# Fitting an antibody to the tail of a MoaD family protein

An isoleucine just ahead of the closing Ser-Gly-Gly tail marks the site on this target, a MoaD family protein from Archaeoglobaceae. The binder is an antibody Fv. Its structures and binding changes all come from computer modelling, with nothing measured.

Target: MIKVKFPSVFTQITKERKVEVENVKTVKELLDKLFERYPQLKERLIKDGEVTPFINIFVNGEDIRHLKGLDTELKDGDEVTFIPAISGG

Starting antibody: VH: EVQLLESGPGLVKPSQTLSLTCTVSGGSINWSNYIWSWIRQHPGKGLEWIGYIYGGTKTNYNPSLKSRVAMSVDTSKNQFSLTLSSVTAADTAVYYCARLQRMDLYIDIWGQGTLVTVSS VL: DIQMTQSPSSLSASVGDRVTIACRASQSDYGGPNWYQQKPGKAPKLLIYAISILQSGVPSRFSGSGSGTDFTLTISSVRPEDFATYFCQQFTGSSATFGQGTKVDIK

Numbering runs sequentially along each chain. Antibody residues are marked heavy or light, and all others are the target's. Each mutant is compared with the parent, the best design so far.

## 1. What do heavy Y54M and N60L do?

In CDR-H2, heavy Tyr54 lies against Ile86 and hydrogen-bonds to its backbone, while heavy Asn60 bonds to the Ser87 backbone. The mutant ranks level with the parent. Both new side chains touch Ile86, as does light Phe91, so nonpolar contact may offset the lost bonds.

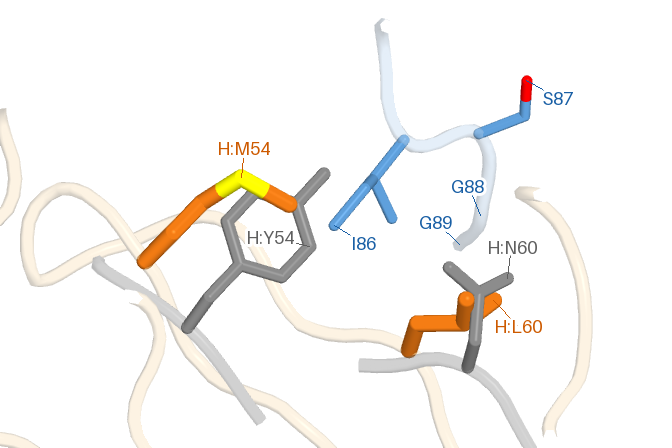
Heavy Y54M and N60L beside Ile86 and Ser87, with old side chains gray, new ones orange and target residues blue. In every panel, a dashed line is a polar contact in that particular model; only those that persist from model to model count as bonds in the text.

## 2. How do heavy I35L and Y52P fare?

Heavy Ile35 in CDR-H1 and heavy Tyr52 in CDR-H2 both rest on Ile86. The pair is predicted to be harmless, though no help. Leucine and proline keep that contact, suggesting that Ile86 accepts nonpolar partners of several shapes.

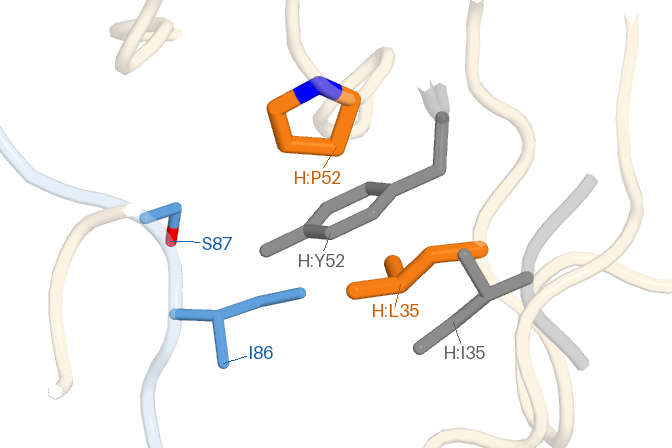
Heavy I35L and Y52P near Ile86 and Ser87.

## 3. What follows from light I51F and G93S?

Light Ile51 in CDR-L2 meets Gln12, and light Gly93 in CDR-L3 only grazes Ala85 through Ser87. Predicted binding hardly moves. The phenylalanine stays on Gln12, while the serine reaches Phe54 and forms a backbone hydrogen bond with Gly88. CDR-H2 trades contacts along the tail, so gains and losses may cancel.

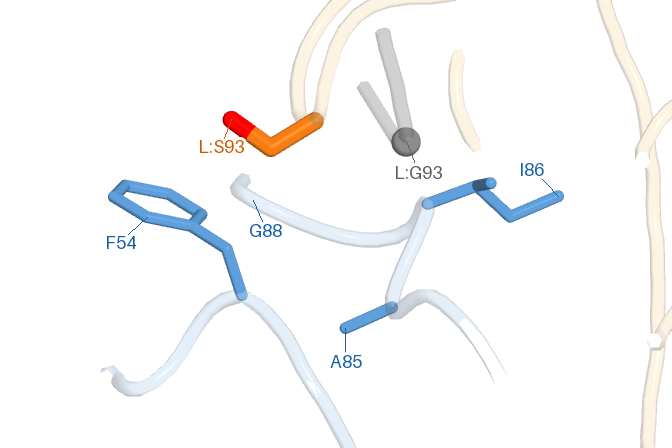
Light G93S with Phe54, Ala85, Ile86 and Gly88, the parent overlaid on the new pose.

## 4. What happens with heavy I35M and light G32I?

Heavy Ile35 contacts Ile86, and light Gly32 in CDR-L1 brushes Gln12. The result is a large predicted loss, with no reliable placement of the antibody. A branched residue replacing glycine could crowd the target's helix or strain the loop, but the methionine may also be responsible.

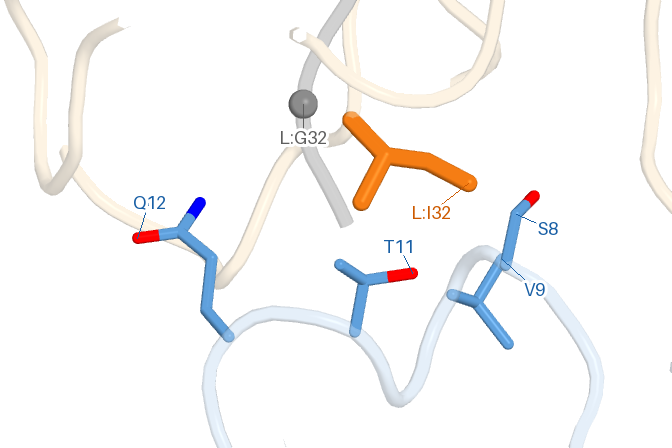
Light G32I near Ser8, Val9 and Gln12, laid onto the parent's pose.

## 5. How do light A50P and G93N compare with the parent?

Light Ala50 in CDR-L2 sits against Ser8, and light Gly93 skims the tail. The mutant comes out even in the prediction. Proline covers Ser8 and Val9, while asparagine touches Phe54 and bonds to Ser87, backbone to backbone. The contacts do not explain why these additions bring nothing.

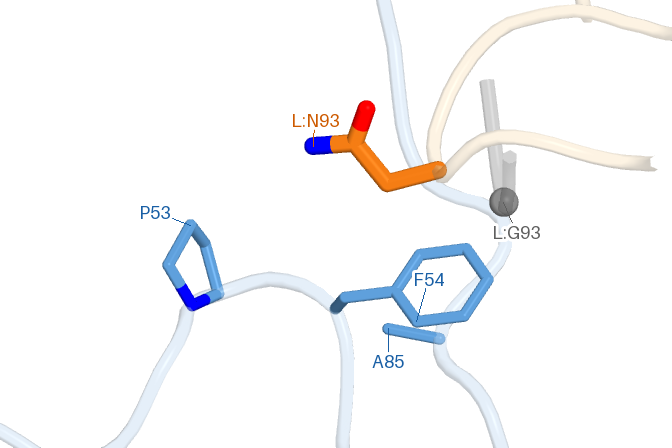
Light G93N with Pro53, Phe54 and Ala85, the parent overlaid on the new pose.

## 6. What is the effect of heavy M103F and light G31E?

Heavy Met103 in CDR-H3 spreads across Lys5, Phe6, Pro7 and Thr81. Light Gly31 in CDR-L1 faintly touches Ser8, Val9 and Gln12. This mutant is predicted to bind worse, and its pose is uncertain. A rigid ring may fit poorly where methionine can bend, or glutamate may bring charge too close to Val9.

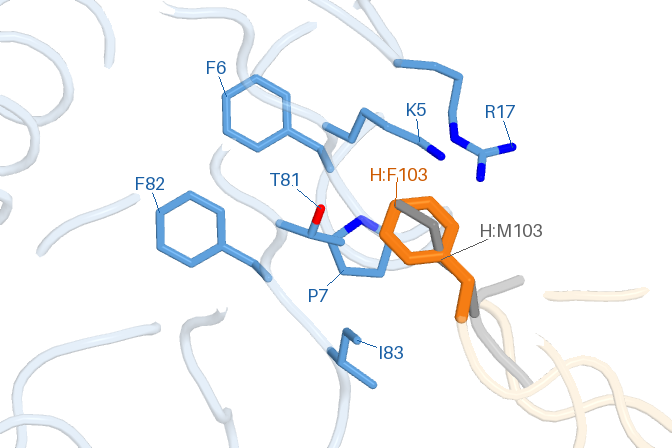
Heavy M103F among Lys5, Phe6, Pro7 and Thr81.

## 7. What does light S28A do?

Light Ser28 in CDR-L1 has no lasting contact with the target. The substitution is predicted to be neutral. Alanine has none either, so the hydroxyl probably contributes little.

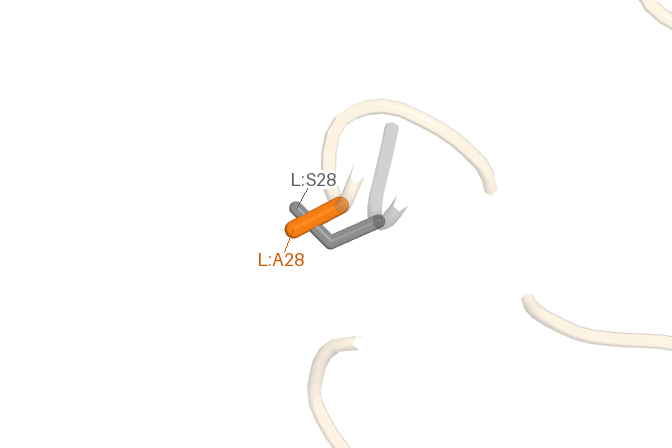
Light S28A, with no target residue close enough to draw.

## 8. How do heavy R102Y and light A50S fare?

Heavy Arg102 in CDR-H3 leans on Ile83, and light Ala50 on Ser8. The mutant ranks far lower and yields no trustworthy pose. Tyrosine may be too stiff to follow arginine's path along the strand, or serine too polar for a spot that accepts alanine and proline. The effects cannot be separated.

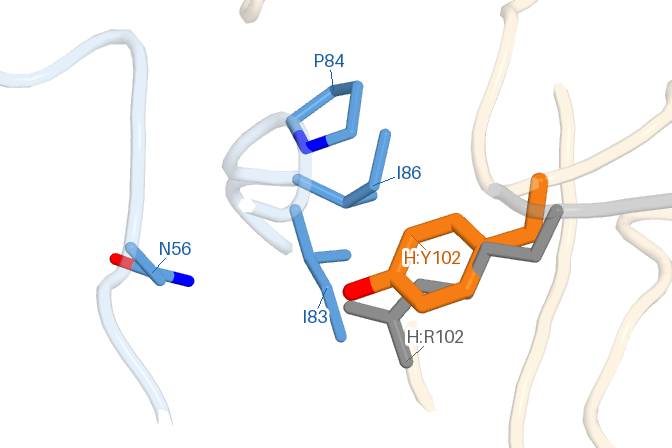
Heavy R102Y near Ile83, Pro84 and Ile86.

## 9. What follows from light I53F?

Light Ile53 in CDR-L2 just reaches Arg17. Predicted binding stays about the same. The ring settles on Thr11, and light Phe91 meets Ile86. A small polar residue like threonine probably offers an aromatic ring little to bury.

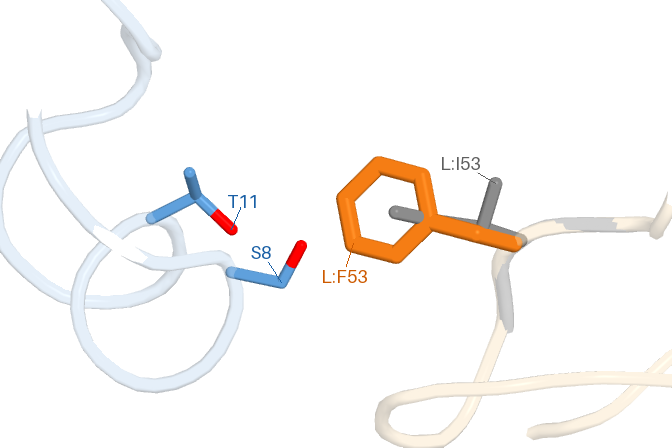
Light I53F with Ser8 and Thr11, the parent overlaid on the new pose.

## 10. What happens with heavy Y52K?

Heavy Tyr52 presses against Ile86. The substitution is predicted to be harmful, and the model finds no convincing pose. Since proline is tolerated here in mutant 2, the likelier problem is a charge beside hydrophobic Ile86, rather than the missing aromatic ring.

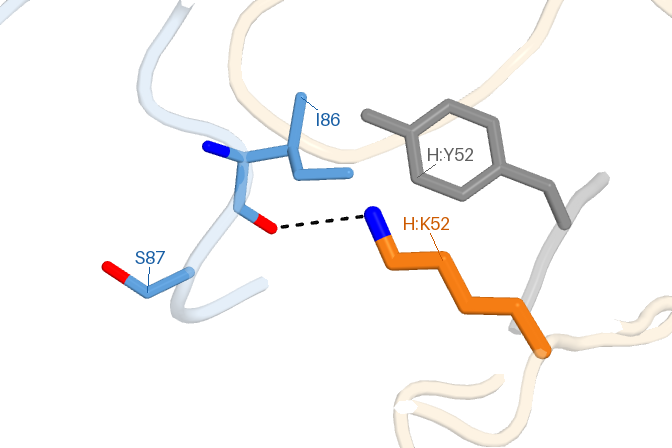
Heavy Y52K beside Ile86 and Ser87.

## 11. What is the effect of light Y30F and G93H?

Light Tyr30 in CDR-L1 makes glancing contact with Val9 and Arg44, as light Gly93 does with the tail. The mutant ranks higher and becomes the parent. The phenylalanine lies on Pro84, the histidine lies on Phe54, and CDR-H2 rearranges its hydrogen bonds to the tail.

Losing the hydroxyl may let the ring settle onto nonpolar surface. Serine and asparagine at light 93 also reach Phe54 without a predicted gain, though neither new substitution is tested alone.

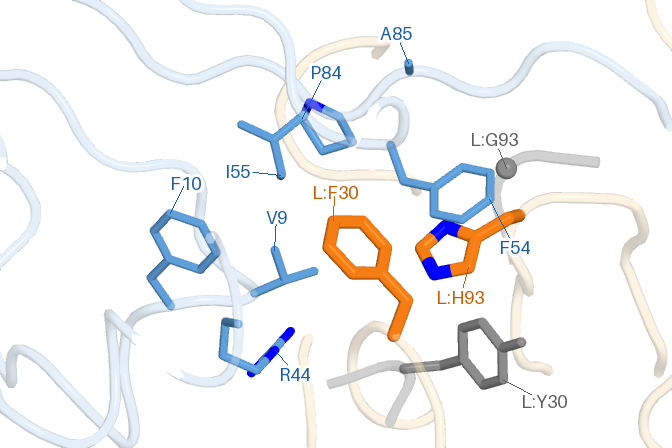
Light Y30F and G93H with Val9, Arg44, Phe54 and Pro84, the parent overlaid on the new pose.

## 12. What does light Y49D do?

Light Tyr49, a framework residue bordering CDR-L2, rests on Ser8. The substitution brings a predicted gain and is carried forward. Aspartate hydrogen-bonds to Ser8, and a carboxylate plausibly suits that hydroxyl better than a bulky ring does. Light Phe30 also gains contact with Phe10 and a backbone bond to Arg44, while CDR-H2 gives up its recent hydrogen bonds.

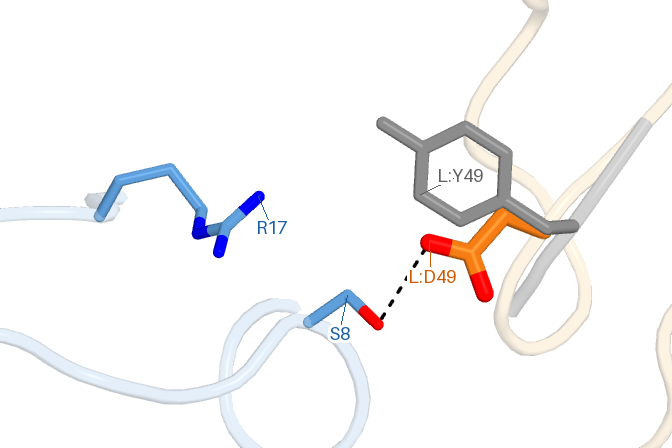
Light Y49D near Ser8 and Arg17.

## 13. What follows from light D49S?

Light Asp49 holds Ser8 by a hydrogen bond. The mutant comes out far behind in the prediction. Serine keeps no stable contact with the target, which suggests that aspartate offers more than relief from tyrosine's bulk. Its reach and charge probably matter.

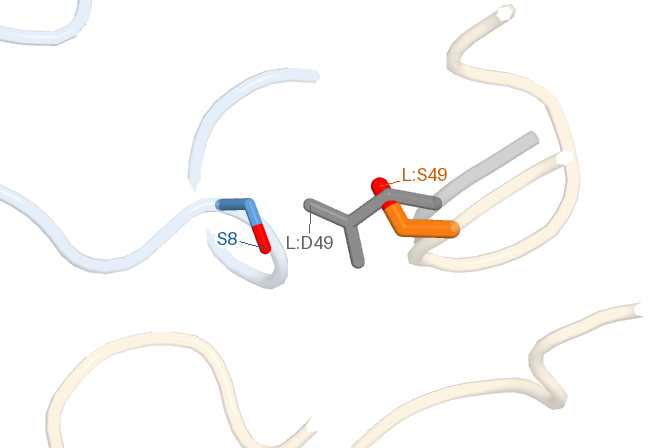
Light D49S beside Ser8.

## 14. How do light G31Y and A96L fare?

Light Gly31 now grazes only Val9, and light Ala96 in CDR-L3 stays clear of the target. The mutant is predicted to bind better and takes over as parent. The tyrosine lies against Pro84 and hydrogen-bonds to the Phe54 backbone. Light Phe30 extends to Thr52 and Phe54, light His93 leaves Phe54, and heavy Asp104 adds a bond to Ser8.

Tyrosine's ring and hydroxyl seem well matched to a proline beside available backbone. The leucine makes no steady contact, but an indirect contribution remains possible.

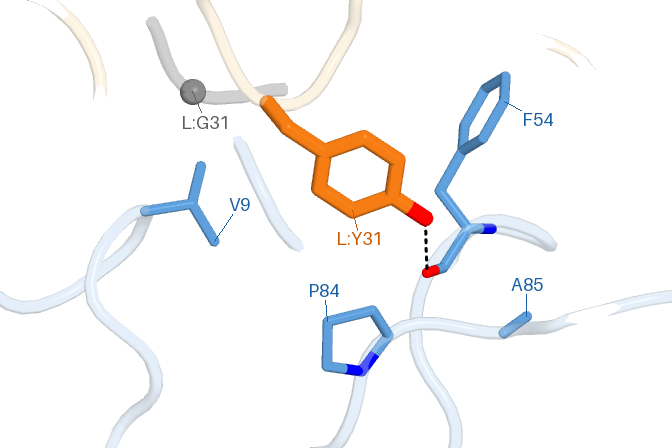
Light G31Y among Val9, Phe54, Pro84 and Ala85.

## 15. What happens with heavy T57G and N60Y?

In CDR-H2, heavy Thr57 has no persistent target contact, and heavy Asn60 bonds to the Ser87 backbone. The mutant ranks lower. The new tyrosine lies on Ser87 without that bond. Heavy Tyr52 and heavy Tyr54 bond there instead, and the latter leaves Ile86 for Gly88. Since leucine is tolerated at heavy 60, the ring's bulk or a loop loosened by glycine is a likelier cause than the lost bond.

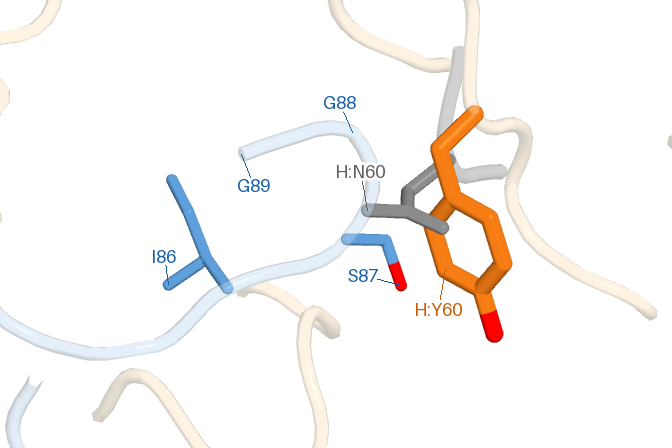
Heavy N60Y beside Ile86, Ser87, Gly88 and Gly89.

## 16. What is the effect of light D29S and I51T?

In this parent, light Asp29 in CDR-L1 has no regular target contact, and light Ile51 only brushes Gln12. The pair is predicted to make little difference. Neither replacement holds on to the target, although light Tyr31 adds contact with Val9. Both positions appear peripheral here.

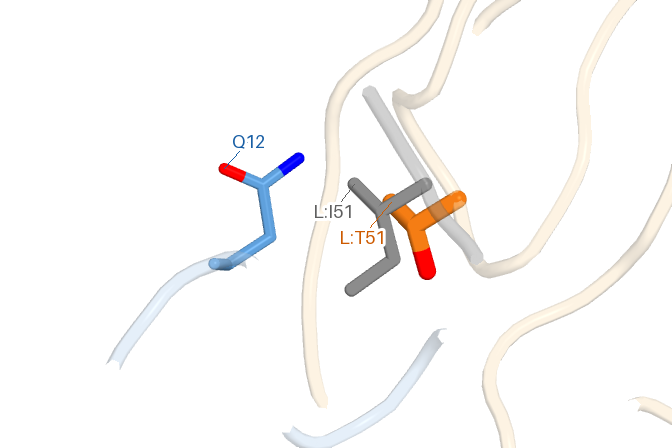
Light I51T near Gln12.

## Which design ranks highest, and what does the target want?

Mutant 14 is the best overall, carrying light Y30F, G31Y, Y49D, G93H and A96L. It ranks far higher than the starting antibody, and its interface is predicted with confidence.

Final antibody: VH: EVQLLESGPGLVKPSQTLSLTCTVSGGSINWSNYIWSWIRQHPGKGLEWIGYIYGGTKTNYNPSLKSRVAMSVDTSKNQFSLTLSSVTAADTAVYYCARLQRMDLYIDIWGQGTLVTVSS VL: DIQMTQSPSSLSASVGDRVTIACRASQSDFYGPNWYQQKPGKAPKLLIDAISILQSGVPSRFSGSGSGTDFTLTISSVRPEDFATYFCQQFTHSSLTFGQGTKVDIK

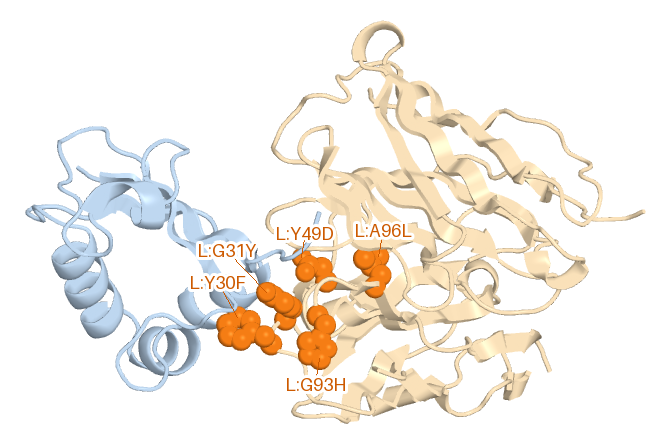
The final complex, with the target pale blue, the antibody pale orange and the substituted side chains as orange spheres.

The predictions favor aromatic residues in CDR-L1. Light Phe30 nestles among Val9, Phe10, Arg44, Thr52, Phe54 and Ile55, while light Tyr31 covers Pro84 and bonds to the Phe54 backbone. At Ser8 they favor carboxylates: light Asp49 and heavy Asp104 both bond to it, and the latter forms a salt bridge with Arg17.

Ile86 appears to suit nonpolar surfaces, supplied by heavy Tyr52, heavy Tyr54 and light Phe91, while heavy Asn60, heavy Thr59 and light Ser94 hydrogen-bond to the tail beyond it. Long, flexible heavy Arg102 and heavy Met103 seem worth keeping against the strands.

The clearest things to avoid in the predictions are lysine at heavy 52 and serine at light 49. Rings at heavy 60, 102 or 103, glutamate at light 31 and isoleucine at light 32 also call for caution, though each appears only alongside another substitution that may account for the predicted loss.